# Editing a nanobody against an ArsR/SmtB transcription factor

The nanobody covers a mostly helical surface, with an adjoining loop, on an ArsR/SmtB family transcription factor from Bacillaceae. This surface mixes small hydrophobic side chains with glutamates, glutamines and threonines.

Target sequence: MIEMNKQEQLNVIKKDFIDSQKVLLAIGDETRQAILLVLMETECQTGLRVGEITKQTHLSRPAVSHHLRILREAGIILMRKEGTKNLLHLKRSIMLNIHFYL

Starting nanobody: DVQLVESGGGVVQPGGSLRLSCVASGYTGRFSLMGWYRQAPGKEREKVAHILESGSTGYADSAKGRFTISRDESKNTVYLQMNSLRPEDTAAYYCRAFDLRTREAYWGQGTLVTVSS

The two are predicted to dock like this:
């Protein structure tokens, strides 16, 4: 039986904790939760533009863009380009688990 | 106090059409999203289509090109025009409304659609 050495085990645990912390911090904001709920409710679309998210949340465009950046950096949402359009959508792995947190 | 009531279901031959309606009552605001789900016997409920307050729409792959969702703002009513119906479209169809401000979702009781081959 071959075991990971202690340093390798510690590195895996540290990475898992850091990844979990980033997600928890990103979803802990009420504004970001509203954005996530809109994306969840529109899951059969390929994504939403920033302008549509702004309309649905009634937030300023700079505020929405700021929050979207935080969600992207946490690996919760992805951006896909379709011509000149930037479409925001939930990452599939997050979609499968996010109902548990929200 | 909020109620969603579906209507327009029935029995139709393959290739036929039906128009479903869903009327919301007991609500004075506007829903962020209204939509349609369906559940066939022995299967999980699945999304069919939605319409946002902005008028933007989305469809499941199984509905694209055949179904059209629309909304009448004056009545808090959503419609689903279903064309080119197939036996696999046989299901109970449920209306859903979502209010982002309150984070509450509402479901109707459903209307049955049967497409007999």
């Amino acid at each position: 039986m071959i075991e990971m050495n202690k340093q390798e085990q510690l590195n895996v645990i540290k990475k898992d904790f850091i990844d979990s912390q980033k997600v928890l911090l990103a979803i802990g904001d009420e504004t970001r939760q509203a954005i996530l709920l809109v994306l969840m409710e529109t899951e059969c679309q390929t994504g939403l533009r920033v302008g549509e998210i702004t309309k649905q949340t009634h937030l300023s465009r700079p505020a929405v863009s700021h929050h979207l950046r935080i969600l992207r950096e946490a690996g919760i949402i992805l951006m896909r380009k379709e011509g000149t359009k930037n479409l925001l959508h939930l990452k599939r792995s997050i979609m499968l688990n996010i109902h548990f947190y929200l | 106090d909020v109620q969603l009531v579906e209507s327009g279901g029935g029995v139709v031959q393959p290739g036929g059409s039906l128009r479903l309606s869903c009327v919301a009552s007991g609500y004075t605001g506007r829903f962020s999203l209204m939509g349609w789900y369906r559940q066939a016997p022995g299967k999980e409920r699945e999304k069919v289509a939605h319409i946002l307050e902005s008028g933007s729409t989305g469809y499941a792959d199984s509905a694209k090109g055949r179904f059209t969702i629309s909304r009448d703002e004056s009545k808090n009513t959503v419609y689903l025009q279903m064309n080119s119906l197939r036996p696999e479209d046989t299901a109970a169809y449920y209306c859903r409304a979502f209010d982002l401000r309150t984070r509450e979702a509402y479901w109707g009781q459903g209307t049955l659609v049967t497409v007999s081959s």

Numbering is sequential along each chain rather than following an antibody scheme, and residues belong to the binder unless marked as the target's. All structures and outcomes here are computed predictions, with nothing measured at the bench.

Initially, CDR3 lies along the helix spanning target E30 to E41, while CDR2 faces target T42, Q45, E52 and Q56. Each step edits the best design so far, called the template, and is compared with it.

## 1. S32Q + L33K

S32Q + L33K in CDR1 ranks far worse, with no reliable pose. In the template, S32 grazes target Q56 and L33 rests against target E41. Lysine might seem a natural partner for that glutamate, but R96 already pairs with it, so another positive charge may be unwelcome.

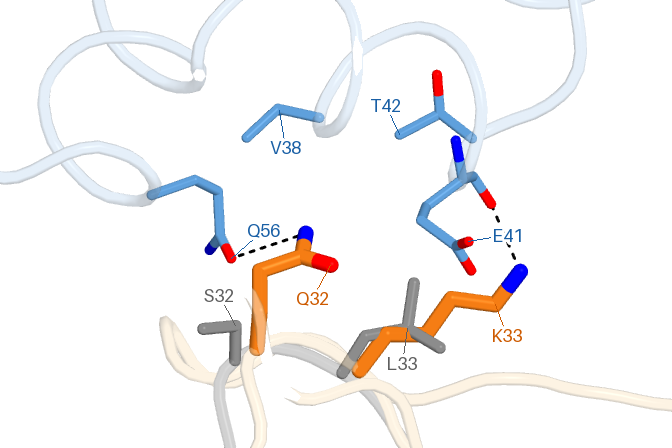
L33K and S32Q near target V38, E41, T42 and Q56, with old side chains gray, new ones orange and target residues blue. Here and below, any dashes link polar atoms that lie close in one sampled model; the text follows the consensus of the predictions, so the two can differ.

## 2. S54M + T57H

With S54M + T57H in CDR2, the modelled interface deteriorates sharply and the binder's placement becomes uncertain. S54 donates a hydrogen bond to target E52, which methionine cannot do. T57 only brushes target Q45, making the lost hydroxyl at 54 the more obvious suspect.

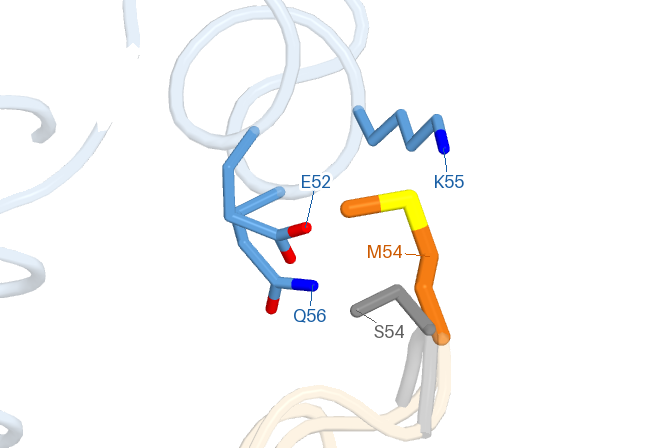
S54M overlaid on the template pose, near target E52, K55 and Q56.

## 3. S56K + R103G

The pair S56K + R103G ranks much worse and yields no dependable pose. S56 in CDR2 has little contact to lose. R103 in CDR3, however, hydrogen-bonds to target Q33 and the backbone of target E30, and lies against target L37. Glycine has no side chain to do any of this.

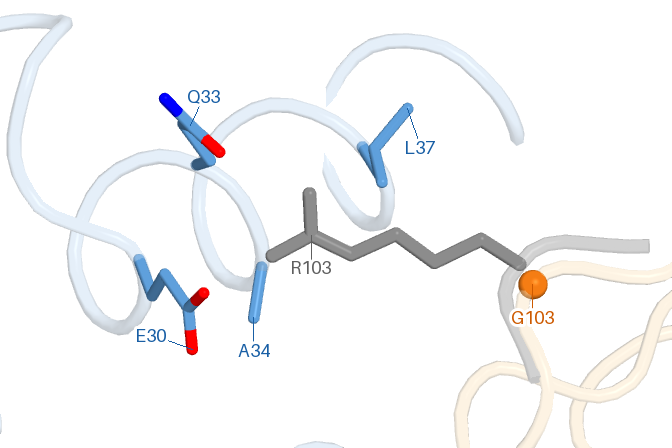
R103G overlaid on the template pose, near target E30, Q33, A34 and L37.

## 4. S56E + D99L

The modelled interface improves with S56E + D99L. Where serine only skims target Q45, the longer glutamate reaches it with a hydrogen bond, despite sitting near the like charge of target E52. Position 99 in CDR3 makes no lasting contact before or after, though it could matter indirectly. At target Q56, the S32 backbone gains a hydrogen bond while L52 loses its packing. Both edits enter the template.

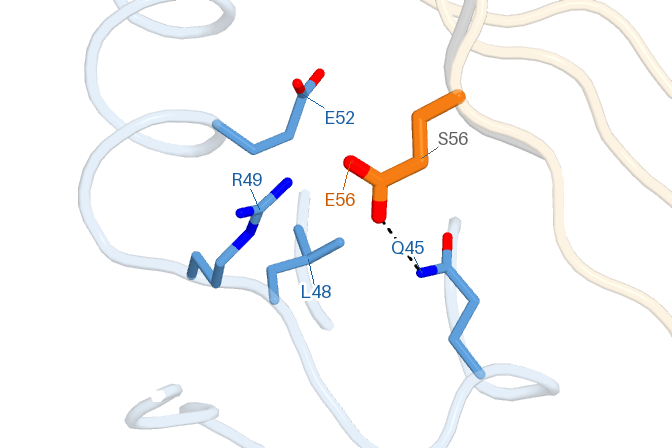
S56E beside target Q45, L48, R49 and E52.

## 5. S32N + E56Y

S32N + E56Y ranks worse. N32 hydrogen-bonds to the backbone and side chain of target Q56, replacing the bond from the S32 backbone. Y56 settles against target L48 and E52 but gives up the hydrogen bond to target Q45. That loss may outweigh both the new packing and the relief of charge repulsion.

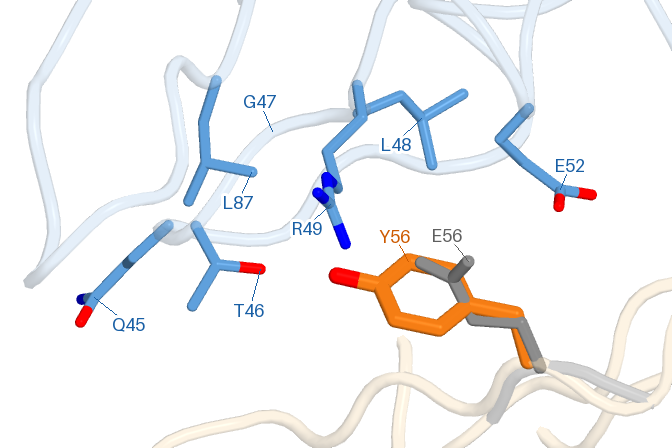
E56Y among target Q45, L48, R49 and E52.

## 6. L33F + G58N

After L33F + G58N, the design ranks far worse and has no trustworthy pose. L33 sits against target E41, and G58 in CDR2 lightly meets target C44 and Q45. Both replacements add bulk, so crowding at either site is plausible.

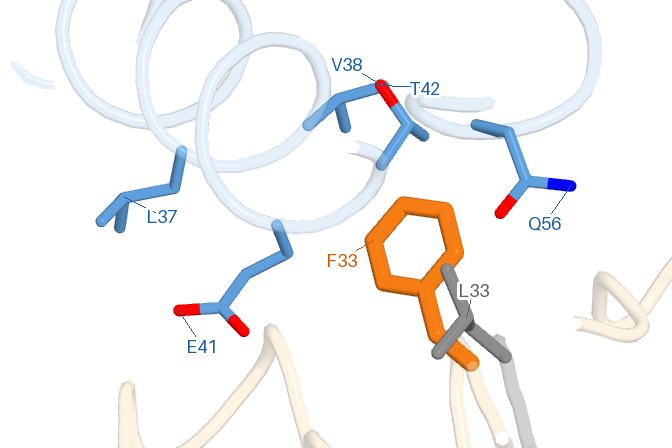
L33F near target V38, E41 and T42.

## 7. E56Y + G58Y

Combining E56Y + G58Y makes the modelled interface deteriorate. The binder adopts a different pose, in which Y56 has no stable partner and Y58 lies against target K55 and Q56, away from the loop that G58 faces. As in step 5, tyrosine at 56 accompanies the loss of that position's bond to target Q45.

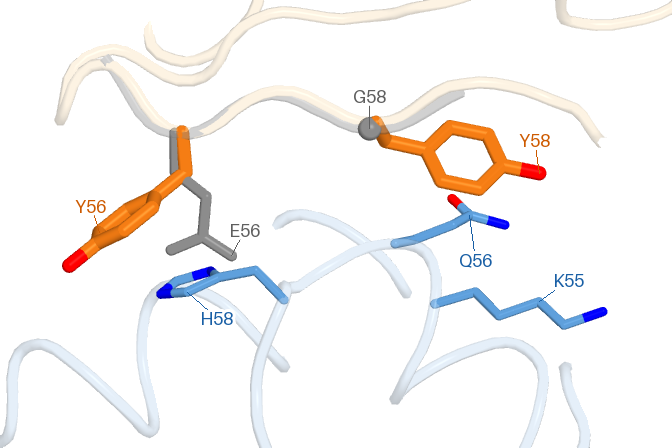
E56Y and G58Y near target K55, Q56 and H58, with the old binder overlaid on the new pose.

## 8. L52I + L100P

L52I + L100P ranks much worse, leaving the pose unresolved. L100 in CDR3 nestles among target A34, L37, V38 and T57, a largely nonpolar patch well suited to leucine. Proline would fill less of it and constrain the loop. Isoleucine's branching near the backbone could also disturb the fit of position 52, in CDR2, against target T42 and E52.

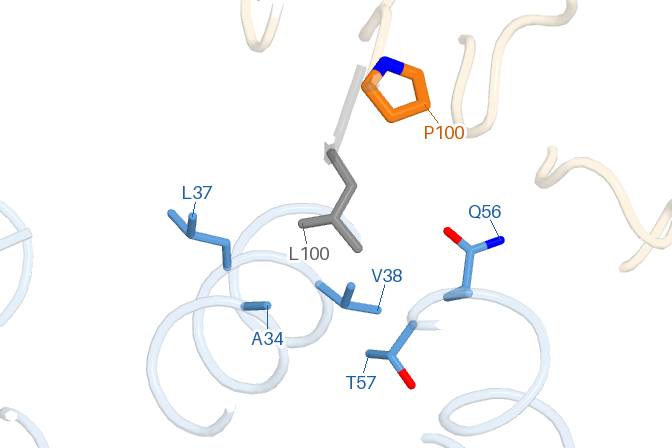
L100P overlaid on the template pose, near target A34, L37, V38 and T57.

## 9. L33M + Y59P

The modelled interface deteriorates greatly with L33M + Y59P. Methionine keeps leucine's contact with target E41, while proline loses tyrosine's faint touch on target C44. Framework K47 also stops packing on target C44, and H50 loses its packing and hydrogen bond with target Q45. Proline may distort the end of CDR2, loosening its neighbours' hold on the target loop.

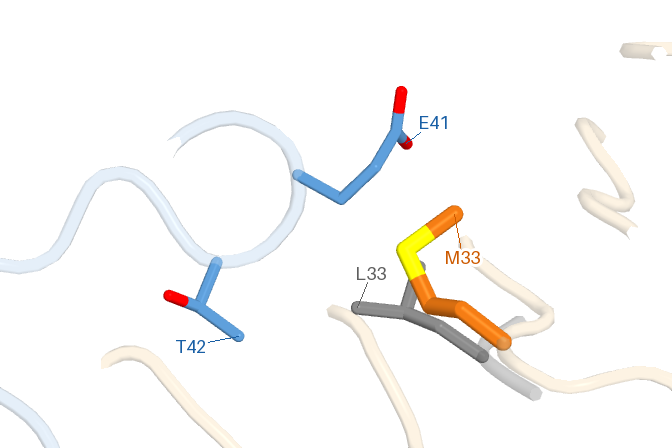
L33M beside target E41 and T42.

## 10. G58Q + F98L

G58Q + F98L ranks far worse, and no convincing pose emerges. Glutamine adds a long side chain where glycine skirts target C44 and Q45. In CDR3, leucine removes the broad ring that F98 lays against target E41. Either crowding or lost packing could be responsible.

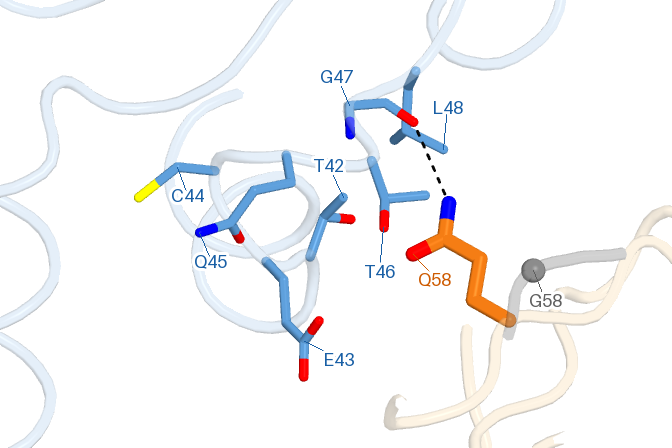
G58Q beside the target segment from T42 to L48.

## 11. L33V + E53N

With L33V + E53N, the design ranks better. The smaller valine still contacts target E41. In CDR2, N53 hydrogen-bonds to target Q56, which E53 scarcely reaches, and it removes a negative charge facing an acidic surface. L52 regains its packing on target Q56 as the S32 backbone bond disappears. The edits' separate shares are unknown, and both join the template.

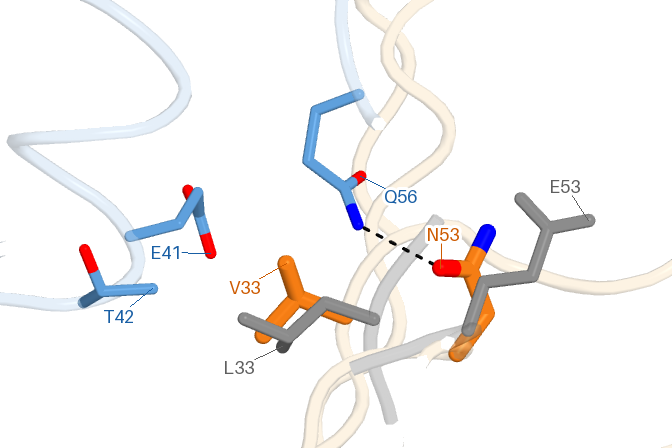
L33V and E53N near target E41, T42 and Q56.

## 12. R96Y + F98L

R96Y + F98L in CDR3 makes the modelled interface deteriorate severely, with no credible pose. R96 forms a salt bridge with target E41, and F98 covers target L37 and E41. Neutral tyrosine cannot keep the charge pair, and leucine offers less packing surface.

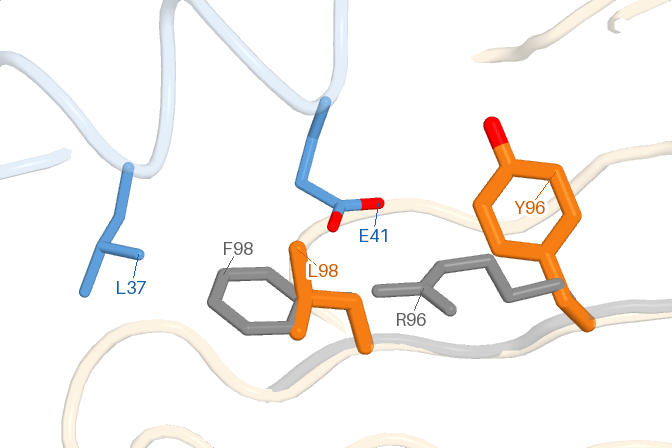
R96Y and F98L overlaid on the template pose, near target L37 and E41.

## 13. L52W + G58R

The L52W + G58R variant ranks far worse and cannot be placed reliably. L52 fits among target T42, E52 and Q56, where tryptophan may be too large. Arginine again puts bulk at position 58, beside target C44 and Q45.

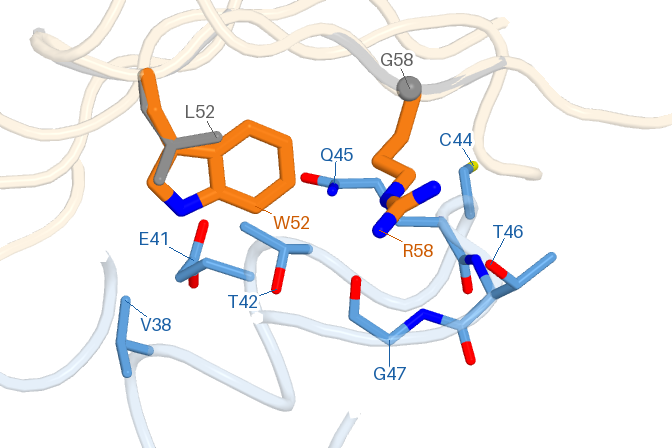
L52W and G58R overlaid on the template pose, near target V38, T42, C44 and Q45.

## 14. L52A + R103T

A steep deterioration of the modelled interface follows L52A + R103T, and the pose is uncertain. Alanine would leave much of the space by target T42, E52 and Q56 empty. Threonine can hydrogen-bond, but probably lacks arginine's reach to target E30 and Q33.

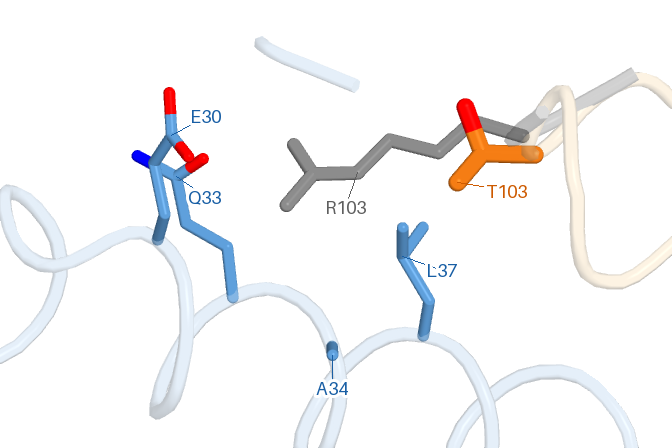
R103T overlaid on the template pose, near target E30, Q33, A34 and L37.

## 15. L52H + Y59L

L52H + Y59L also ranks much worse, without a settled pose. Histidine puts a polar ring in leucine's place by target T42, and Y59L removes a ring that grazes target C44. Branched, large, small and polar replacements at 52 have all fared badly, suggesting a need for leucine's shape, although each came with another edit.

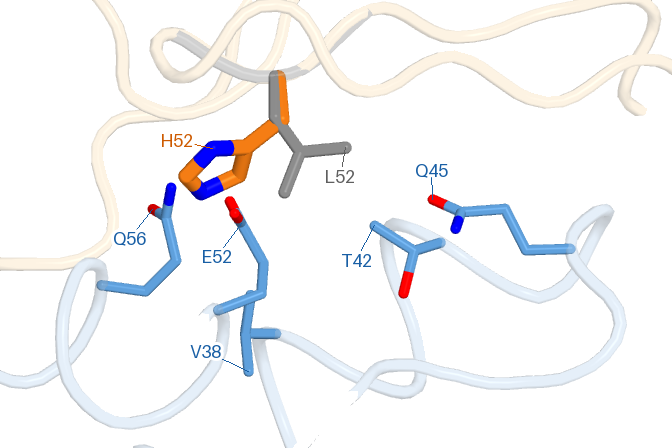
L52H overlaid on the template pose, near target T42, Q45, E52 and Q56.

## 16. R96A + R101K

With R96A + R101K, the design ranks far worse and lacks a dependable pose. R101 in CDR3 has no persistent target contact, and lysine preserves its charge. Losing the salt bridge from R96 to target E41 is the likelier cause, in line with step 12.

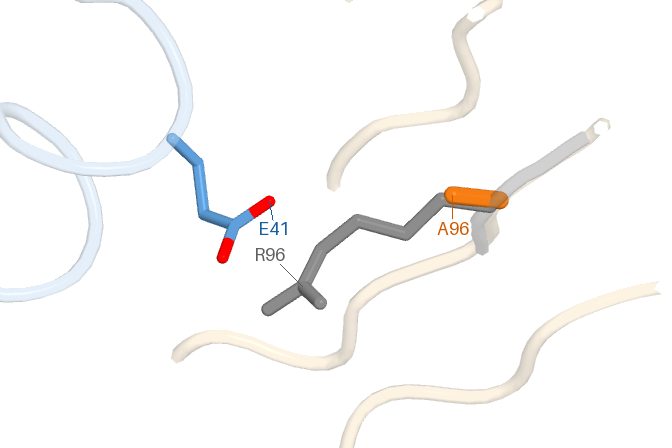
R96A overlaid on the template pose, beside target E41.

## 17. S32V + E56D

S32V + E56D brings a large deterioration of the modelled interface. Valine packs against target Q56, which serine only skims. Aspartate, one carbon shorter than glutamate, loses the hydrogen bond and packing with target Q45 yet stays near target E52. It seems to keep the repulsion without the compensation.

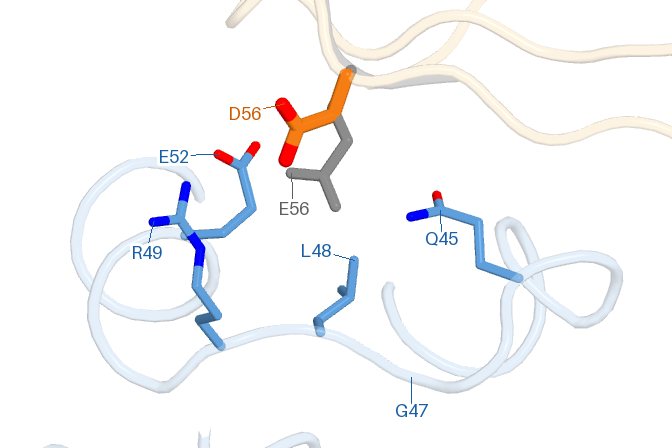
E56D near target Q45, L48, R49 and E52.

## 18. V33L + N53L

V33L + N53L ranks far worse, and the pose shifts. L33 still meets target E41, while L53 trades the hydrogen bond to target Q56 for packing on target K55 and Q56. S54 gains contact with target K55 and the S32 backbone bonds to target Q56, but H50 lets go of target Q45 and L52 of target Q56. Since earlier templates tolerate L33, suspicion falls mainly on N53L.

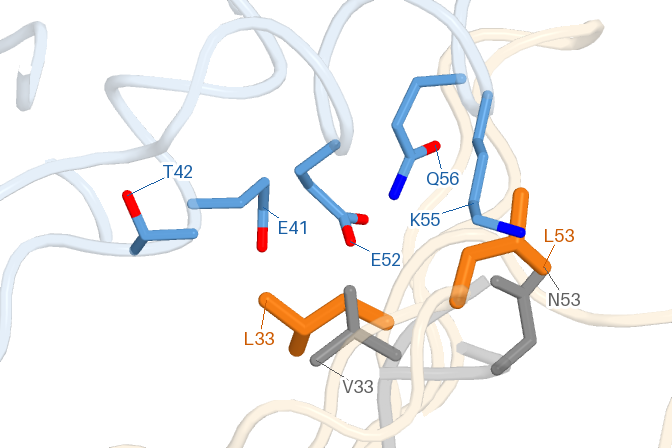
V33L and N53L near target E41, T42, E52, K55 and Q56.

## 19. R30S + S32N

The modelled interface improves with R30S + S32N in CDR1, and both edits are kept. Position 30 has no stable target contact in either form. N32 turns serine's glancing contact into hydrogen bonds with the backbone and side chain of target Q56, and E56 gains packing on target E52. The same N32 bonds appear in step 5, hinting that E56Y was the liability there, though the templates differ and R30S may contribute here.

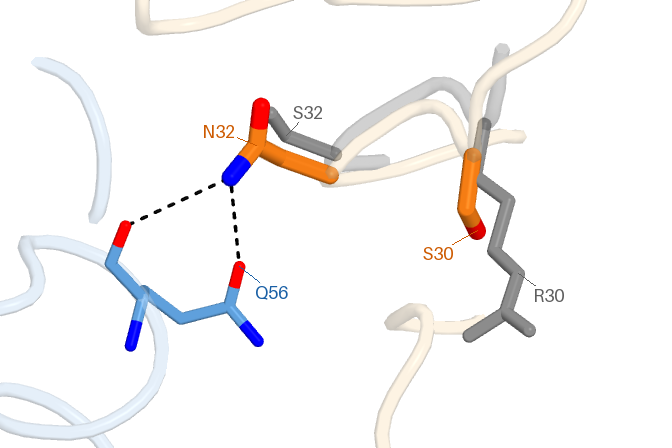
R30S and S32N, with target Q56.

## What the predictions favor

The best design comes from step 19 and carries R30S + S32N + L33V + E53N + S56E + D99L. It ranks far better than the start, with a confidently predicted interface.

Final nanobody: DVQLVESGGGVVQPGGSLRLSCVASGYTGSFNVMGWYRQAPGKEREKVAHILNSGETGYADSAKGRFTISRDESKNTVYLQMNSLRPEDTAAYYCRAFLLRTREAYWGQGTLVTVSS

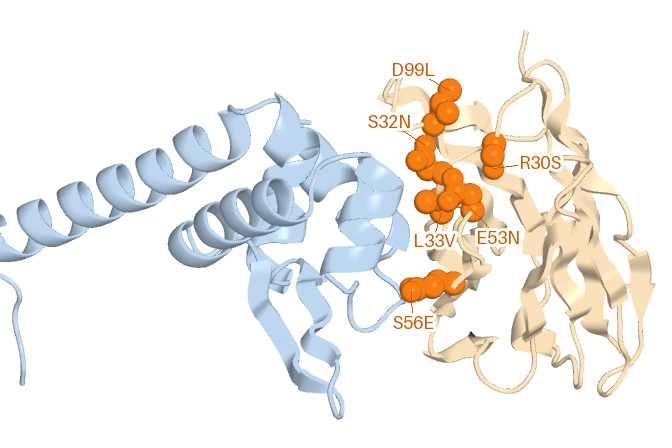
The final complex, with the target pale blue, the binder pale orange and changed side chains as orange spheres.

Every step pairs its edits, so preferences at single positions remain inferences. Along the target helix, the predictions favor keeping a positive R96 for target E41, an aromatic F98 over target L37 and E41, and a hydrophobic L100 by target A34, L37, V38 and T57. The long, polar R103 reaches target E30 and Q33. Nearby, K47 and H50 hold the target segment from E41 to Q45, L52 fits against target T42, and S54 offers a hydroxyl to target E52.

Around this core, the predictions favor polar side chains of the proper length: asparagines at 32 and 53 for target Q56, and glutamate at 56 for target Q45. A compact valine suits position 33. They disfavor lysine or larger side chains at 33, replacing G58, prolines at 59 or 100, and trading hydrogen bonds for extra packing.